# Side-chain changes in a minibinder against a Ruegeria LysR family regulator

The starting design was a 63-residue minibinder with two helices, modelled against a LysR family transcriptional regulator from Ruegeria. All structures were predictions, and every effect on binding was judged from a computed assessment of the interface, without experimental measurement.

Target sequence: MENLDSDLLRTFVAVADAGSVTDGAARIHRSQSATSLQIKRLEAILGQPVFDRHGRGVVLSDTGRKLFPVAQEVTARLDAALREISQNTVRANCVWAYPTITGAPDLRRSLRPLPVNIRKSNWMSPAP

Starting binder: PSAKERLRRLFRRLDDFLRRVRAAGSAGSAAELRAIIREFEREFLPALQEVLKEIIREDNASQ

Predicted starting complex, target first:
Amino acid sequence: MENLDSDLLRTFVAVADAGSVTDGAARIHRSQSATSLQIKRLEAILGQPVFDRHGRGVVLSDTGRKLFPVAQEVTARLDAALREISQNTVRANCVWAYPTITGAPDLRRSLRPLPVNIRKSNWMSPAP
Amino acid sequence: PSAKERLRRLFRRLDDFLRRVRAAGSAGSAAELRAIIREFEREFLPALQEVLKEIIREDNASQ
């Protein structure tokens, strides 16, 4: 069984803001199918749907309306802090690698050790 | 303590985690940053999950 993670919350917020899975997926630079799967995983964790169908898109379900302010606050604050760190640590040898869709690091993927071929000069310029 | 009160306490914990994340990032300590993030994933997120489930249960029970 999957546990809640920040990616599930980010995906939920993006879809809710966009009003559709397709548009939400585009905002986080993921496929529609991957985004839909993430929403289904979140719903399985909570035991309730977080969206209801509305036309060709979605609106928040009752559970979704309870989740949204929490998810938005958690992800916004976490992403802001990680964005600050990414900007501040760019000048250091400790490079924060992140294949991000939102411009903020994904905690689970970004904290893995970088490959040994990542060099200090790779970030700004060729080594002196 | 109510589910709302537990959620407020979790947000105070979030503030503490984020303060520690910023401090570790400013110090350039990748090891400390990884440890703080592991604690977040292993402790904060499961606690948030349980509080959210409780909020959902409370609403269902009031129907």

The binder's first helix lay along target residues V70 to I85, packing through L7, F11, L14, L18 and V21, while D15 and R22 formed salt bridges with target R77 and E84. The second helix ran back across the same stretch and on to target L4, I45, L46 and T63, with D59 pairing with target K66. Each new design was compared with the working design, the best found up to that point. Changes always refer to binder residues.

## L18I and E41M

The pair L18I and E41M was predicted to be neutral and was not kept. In the first helix, I18 still touched target R77 but exchanged L78 for A81. In the second, M41 packed against target L78, which binder F40 no longer contacted. The nonpolar contacts appeared to have been redistributed without net gain.

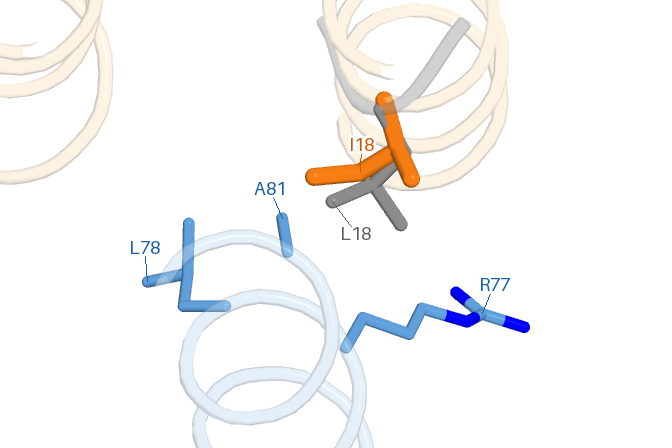
L18I near target R77, L78 and A81, with the old binder overlaid on the new pose (old side chain gray, new orange, target residues blue). These views use one predicted model apiece and draw its polar contacts as dashes; only those that persist from model to model count as bonds in the text.

## F11Y and A30S

With F11Y and A30S, the ranking was essentially unchanged, and the working design stayed. Binder F11 had packed against target V70, E73 and V74, whereas the more polar tyrosine retained only E73. Position 30 had no consistent target contact as either residue.

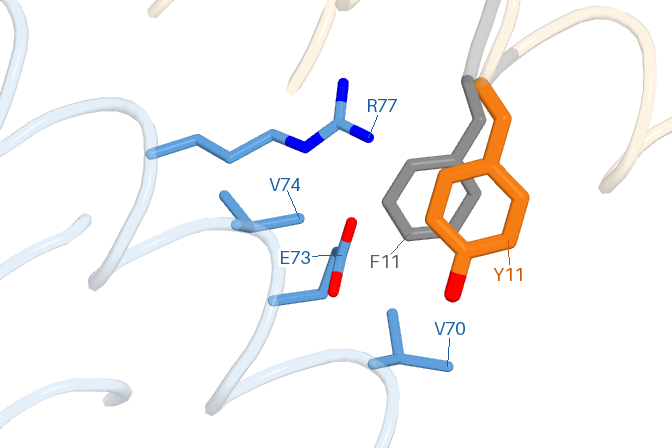
F11Y beside target V70, E73, V74 and R77.

## F11Y, F40V and I56N

Combining F11Y, F40V and I56N made the modelled interaction much weaker, and the binder could not be placed reliably. F40 had covered target L78, and I56 had packed against target L46, Q48 and T63. Since F11Y had been tolerated, shrinking F40 or making position 56 polar was the likelier cause.

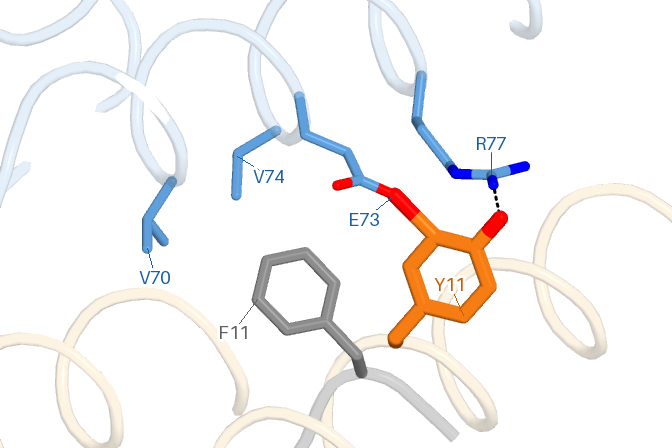
F11Y with target V70, E73, V74 and R77.

## D15W and K53L

The design carrying D15W and K53L ranked lower. Tryptophan gave up the salt bridge to target R77 and only grazed that residue. L53 packed against target L46, but the binder shifted and its L18 left target L78. The new packing may not have compensated for these losses.

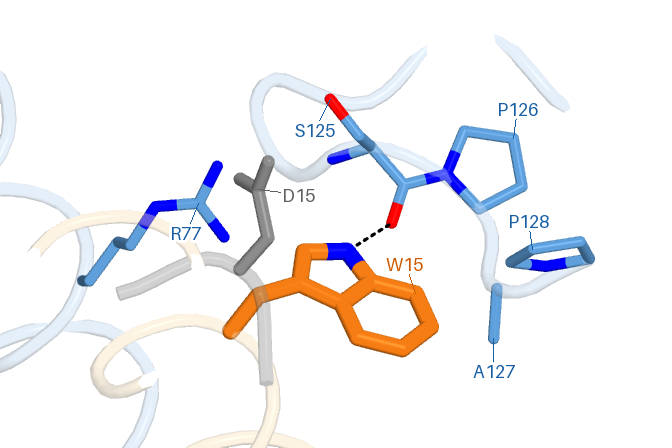
D15W near target R77 and residues S125 to P128.

## L14E and I56E

L14E together with I56E was predicted to be strongly deleterious, leaving no dependable binding pose. Both changes put a carboxylate where a hydrophobic side chain had packed, L14 against target V74 and I56 against target L46, Q48 and T63. Burying unpaired charges is costly, which probably contributed.

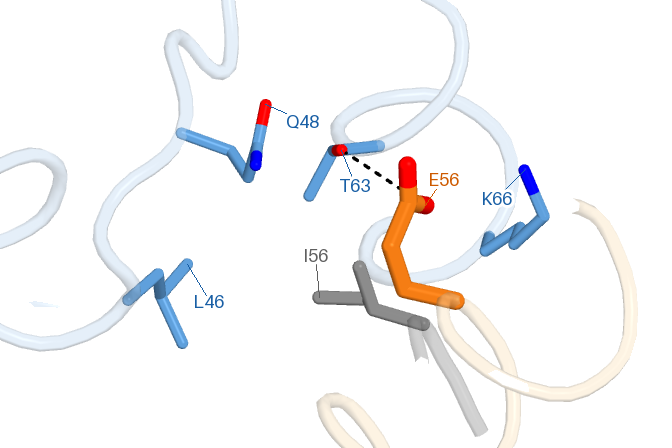
I56E among target L46, Q48, T63 and K66.

## L7M, F11Y and L45I

The modelled interface deteriorated with L7M, F11Y and L45I. M7 preserved the contact with target V70, Y11 again lost V70 and V74, and position 45 switched from target D5 to L4. Binder E41 gained a hydrogen bond to target S6. With F11Y previously tolerated, these contacts offered no clear explanation.

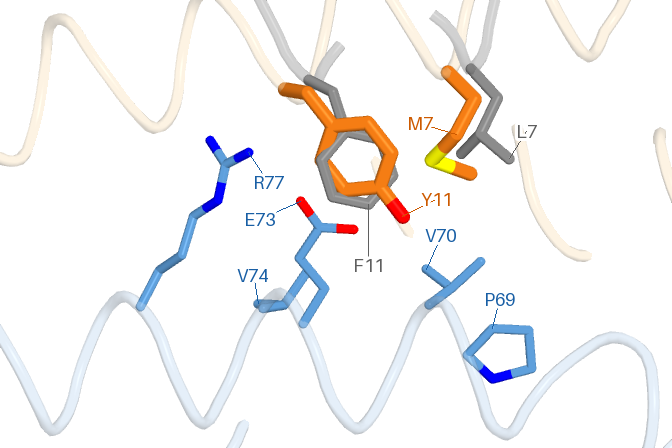
F11Y and L7M beside target V70, E73 and V74.

## R22K and K53D

R22K and K53D ranked far lower, with no reliable placement of the binder. R22 had packed on target A81 and paired with E84, and lysine retained its charge. K53 had only brushed target I45, but aspartate may have been poorly suited to that nonpolar neighbourhood. The two effects could not be separated.

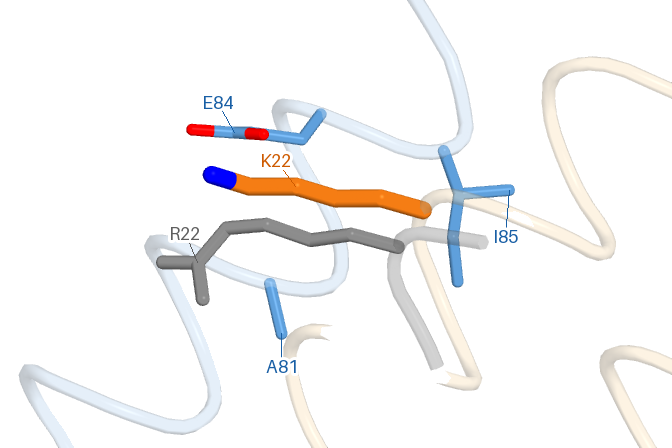
R22K near target A81, E84 and I85.

## R34I and Q49F

The modelled interaction became stronger with R34I and Q49F, and this became the working design. Q49, in the second helix, had touched target L4 and I45 and hydrogen-bonded to the L4 backbone. Phenylalanine gave up that bond but packed against target L4, L9, L42, I45 and L46, an aliphatic pocket suited to a large nonpolar ring.

Position 34 went from no consistent contact to a marginal one with target W123. The binder also shifted, bringing its P46 onto target L4 and its K53 onto target L46. Filling the pocket was a plausible explanation, although Q49F was not tested alone.

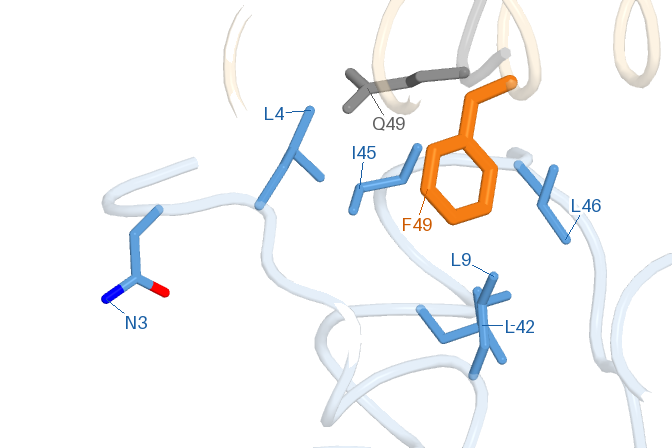
Q49F among target L4, L9, L42, I45 and L46.

## L14W and I34Y

Introducing L14W and I34Y weakened the modelled interaction. Y34 reached target L111, R112 and P113 and hydrogen-bonded to the R112 backbone, while position 14 traded target V74 for L78. In the shifted pose, binder F11 lost target V70, and binder L18 lost target R77 and L78. The bulkier rings may have displaced the first helix.

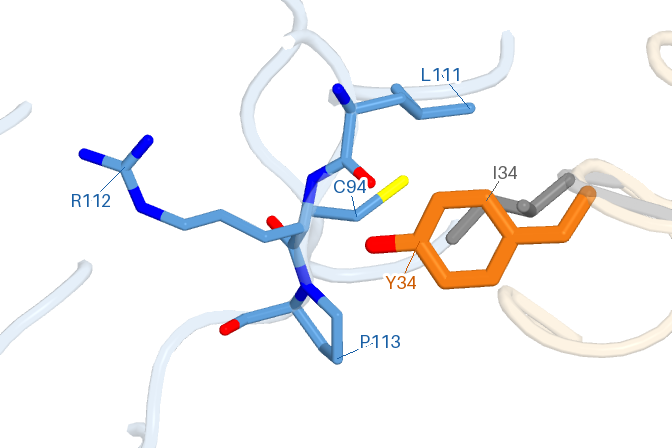
I34Y near target L111, R112 and P113, with the old binder overlaid on the new pose.

## F11R, D15A and E43G

F11R, D15A and E43G were jointly predicted to be deleterious. R11 formed a salt bridge with target E73 at the expense of packing on V70 and V74, and A15 lost the bridge to target R77. Position 43 made no consistent contact, although glycine can destabilise a helix. The new ion pair apparently did not offset these costs.

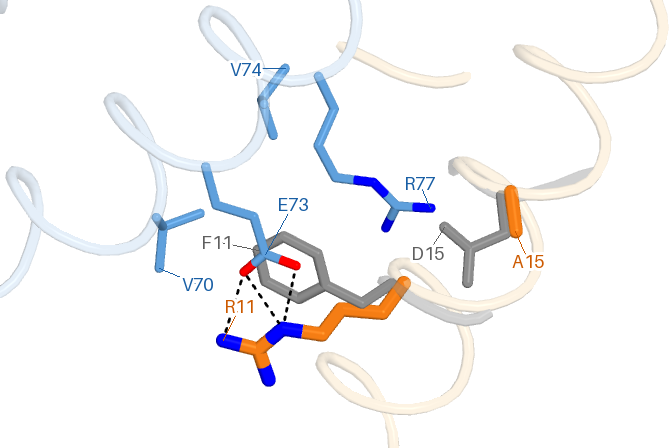
F11R and D15A facing target V70, E73, V74 and R77.

## L7K, L33N and F49Y

The combination of L7K, L33N and F49Y ranked below the working design. All three kept their target partners: V70 marginally for K7, I85 for N33, and the whole aliphatic pocket for Y49. Each, however, brought a polar group to a hydrophobic surface, a possible cost despite a new salt bridge between binder R38 and target D7.

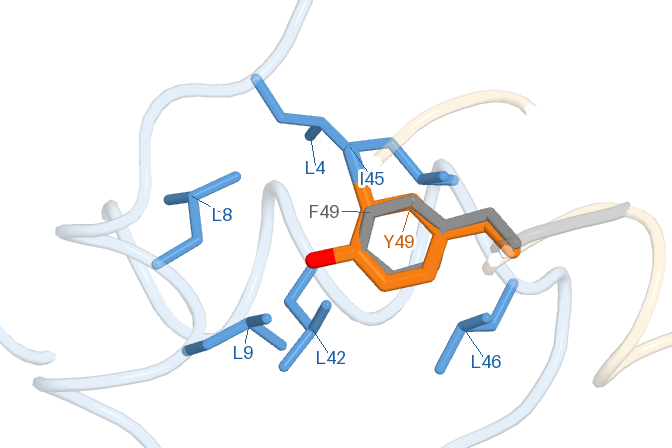
F49Y among target L4, L9, L42, I45 and L46.

## F40V and L52F

With F40V and L52F, the modelled interface deteriorated. Position 40 was only marginally in contact before and after. F52 packed against target L46, K66 and L67 where leucine had sat loosely, but the binder moved, separating its R22 from target A81 and its L45 from target L4. The ring may have been too bulky.

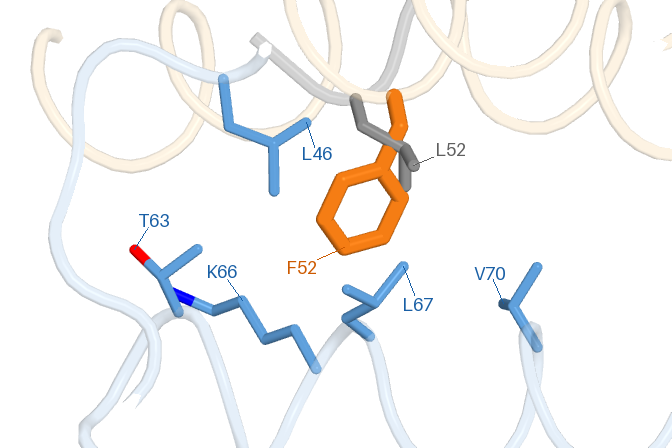
L52F near target L46, K66, L67 and V70.

## L14I, I34F and L48T

L14I, I34F and L48T produced a much weaker modelled interaction. I14 lost target V74, F34 reached target W96, and the smaller, polar T48 moved from target V70 to V74. As with L14W and I34Y, binder F11 left target V70, and binder L18 left target R77 and L78. An aromatic residue at 34 may have encouraged this rearrangement both times.

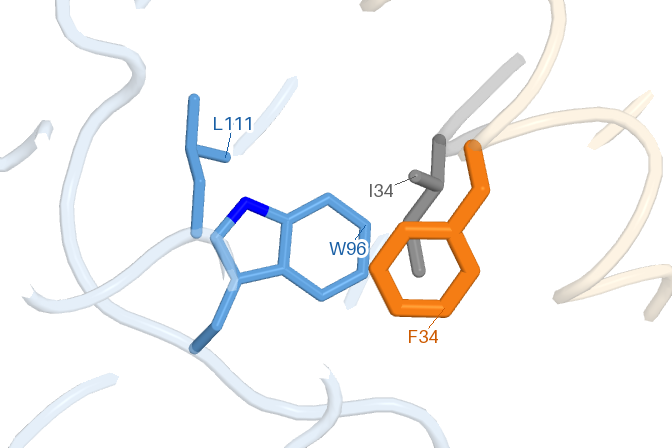
I34F near target W96 and L111, with the old binder overlaid on the new pose.

## R38N, P46L and L52V

The modelled interface improved with R38N, P46L and L52V, and all three were carried forward. Position 38 remained without a consistent contact, and binder L46 kept proline's contact with target L4. V52 packed against target L46 and L67, which leucine had only skimmed.

The binder shifted, adding contacts from its F11, V21 and A30 to target R77, I85 and T89, respectively, while its L14 and L18 left target V74 and L78. Removing a mid-helix proline and shortening residue 52 may both have helped the second helix settle.

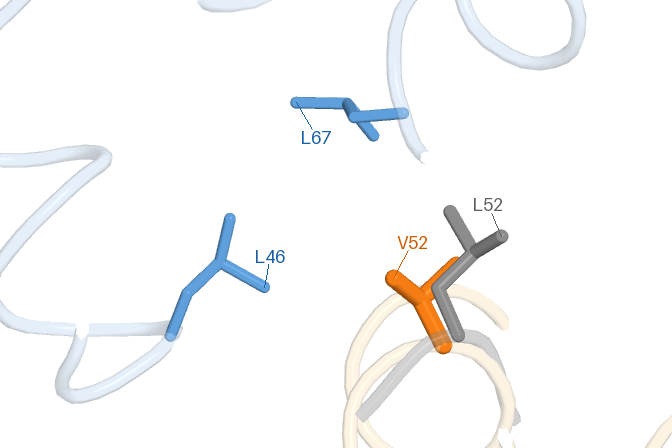
L52V beside target L46 and L67, with the old binder overlaid on the new pose.

## F11L, R13M and F49I

F11L, R13M and F49I ranked far lower. L11 lost packing on target V70, E73, V74 and R77, leaving a backbone hydrogen bond to R77, and M13 lost arginine's contact with target W123. I49 reached only target L4 and L46. These losses suggested that smaller hydrophobic residues could not cover the same surfaces.

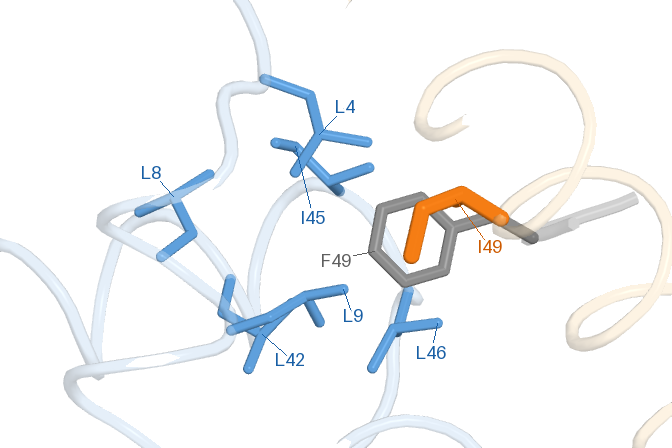
F49I among target L4, L9, L42, I45 and L46.

## R20A and R22V

R20A and R22V had no appreciable predicted effect and were not retained. A20 lost marginal contacts with target I118 and N122. V22 still packed against target A81 and E84 without the salt bridge, suggesting that this ion pair was dispensable here.

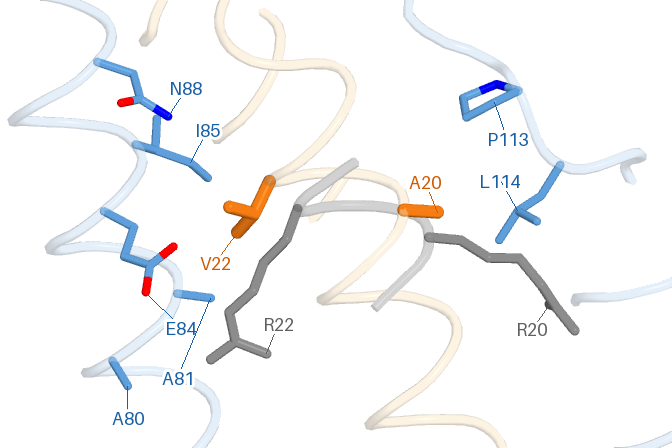
R22V and R20A with target A81, E84, P113 and L114.

## D15W, S29L and A30S

The modelled interface deteriorated sharply with D15W, S29L and A30S. W15 packed on target R77 but could not form the salt bridge. In the loop, position 29 went from brushing target T89 to packing on I85, while binder L33 lost I85 and S30 lost T89. The lost ion pair and rearranged loop contacts may both have contributed.

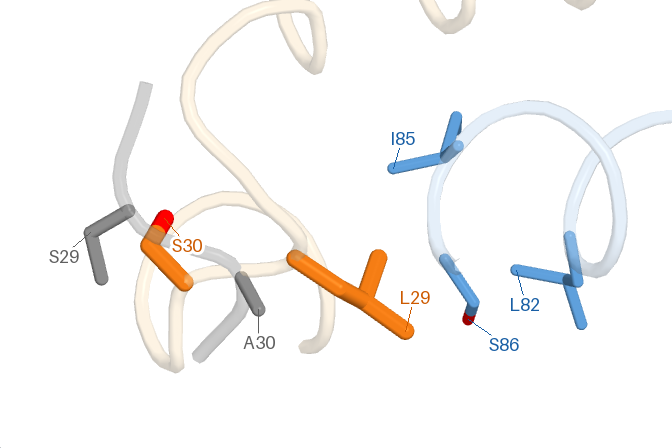
S29L and A30S near target L82, I85 and S86, with the old binder overlaid on the new pose.

## R22V and G25R

R22V with G25R was predicted to be beneficial and became the working design. V22 again packed on target A81 and E84 without a salt bridge. Near the end of the first helix, G25 had scarcely touched target T89, whereas R25 packed against target N88 and made a backbone hydrogen bond with it. Binder L10 also gained target W123, and binder L18 regained target L78. Because R22V had been neutral alongside R20A, G25R was the likelier source of the gain.

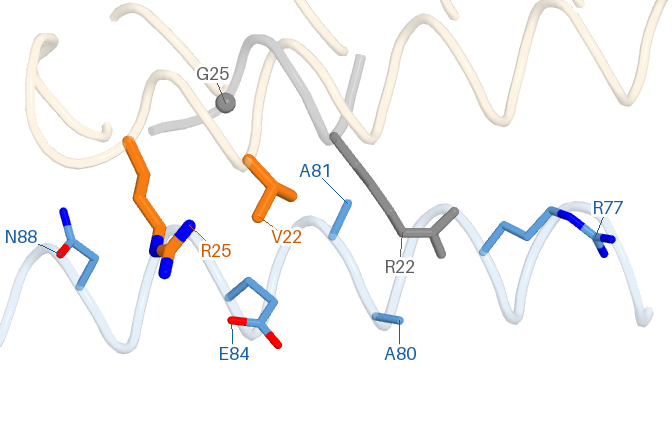
R22V and G25R beside target A81, E84 and N88.

## L14Y and I55D

L14Y and I55D greatly weakened the modelled interaction. Y14 added target V74 to its R77 contact, and D55, like isoleucine, only grazed target K66. Binder L10, L18 and E41 lost their links to target W123, L78 and the S6 backbone, respectively. Crowding by tyrosine or the new charge at 55 may have disturbed the fit.

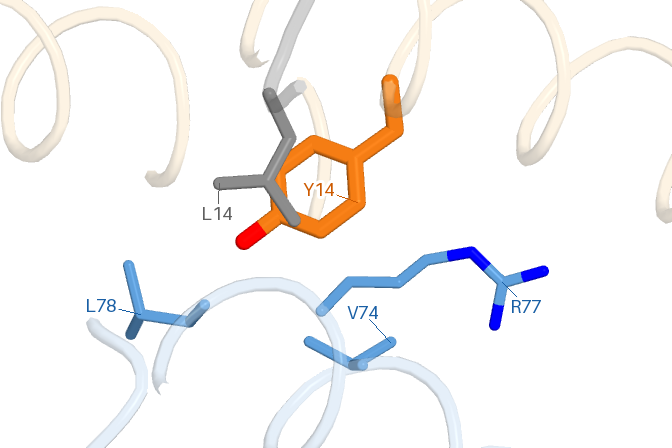
L14Y near target V74, R77 and L78.

## Final design and target preferences

The best design carried R22V, G25R, R34I, R38N, P46L, Q49F and L52V. It ranked far above the start, and its interface was predicted with confidence.

Final binder: PSAKERLRRLFRRLDDFLRRVVAARSAGSAAELIAIINEFEREFLLALFEVVKEIIREDNASQ

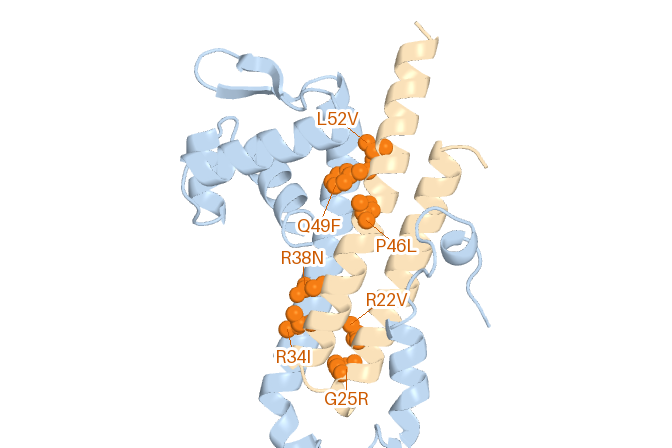
The final complex, with the target pale blue, the binder pale orange and side chains differing from the start as orange spheres.

The predictions favored a largely hydrophobic interface, although changes came in groups and individual preferences remain inferences. On the second helix, they favored phenylalanine at 49 in the pocket formed by target L4, L9, L42 and I45, leucine at 46 against target L4, compact valine at 52 against target L46 and L67, and isoleucine at 56 against target T63.

On the first helix, they favored an aromatic residue at 11 over target V70 to R77, leucine at 14 and a branched aliphatic residue at 18. The preferred polar partners were aspartate at 15 for target R77 and arginine at 25 for target N88, while valine sufficed at 22.

Designs ranked lower when they replaced L14 or D15, placed aromatics at 34 or 52, put valine at 40, or introduced polar groups at 33, 48 or 56. The predictions therefore favored avoiding these changes and preserving the packing of both helices, since new contacts at one site often came with losses at another.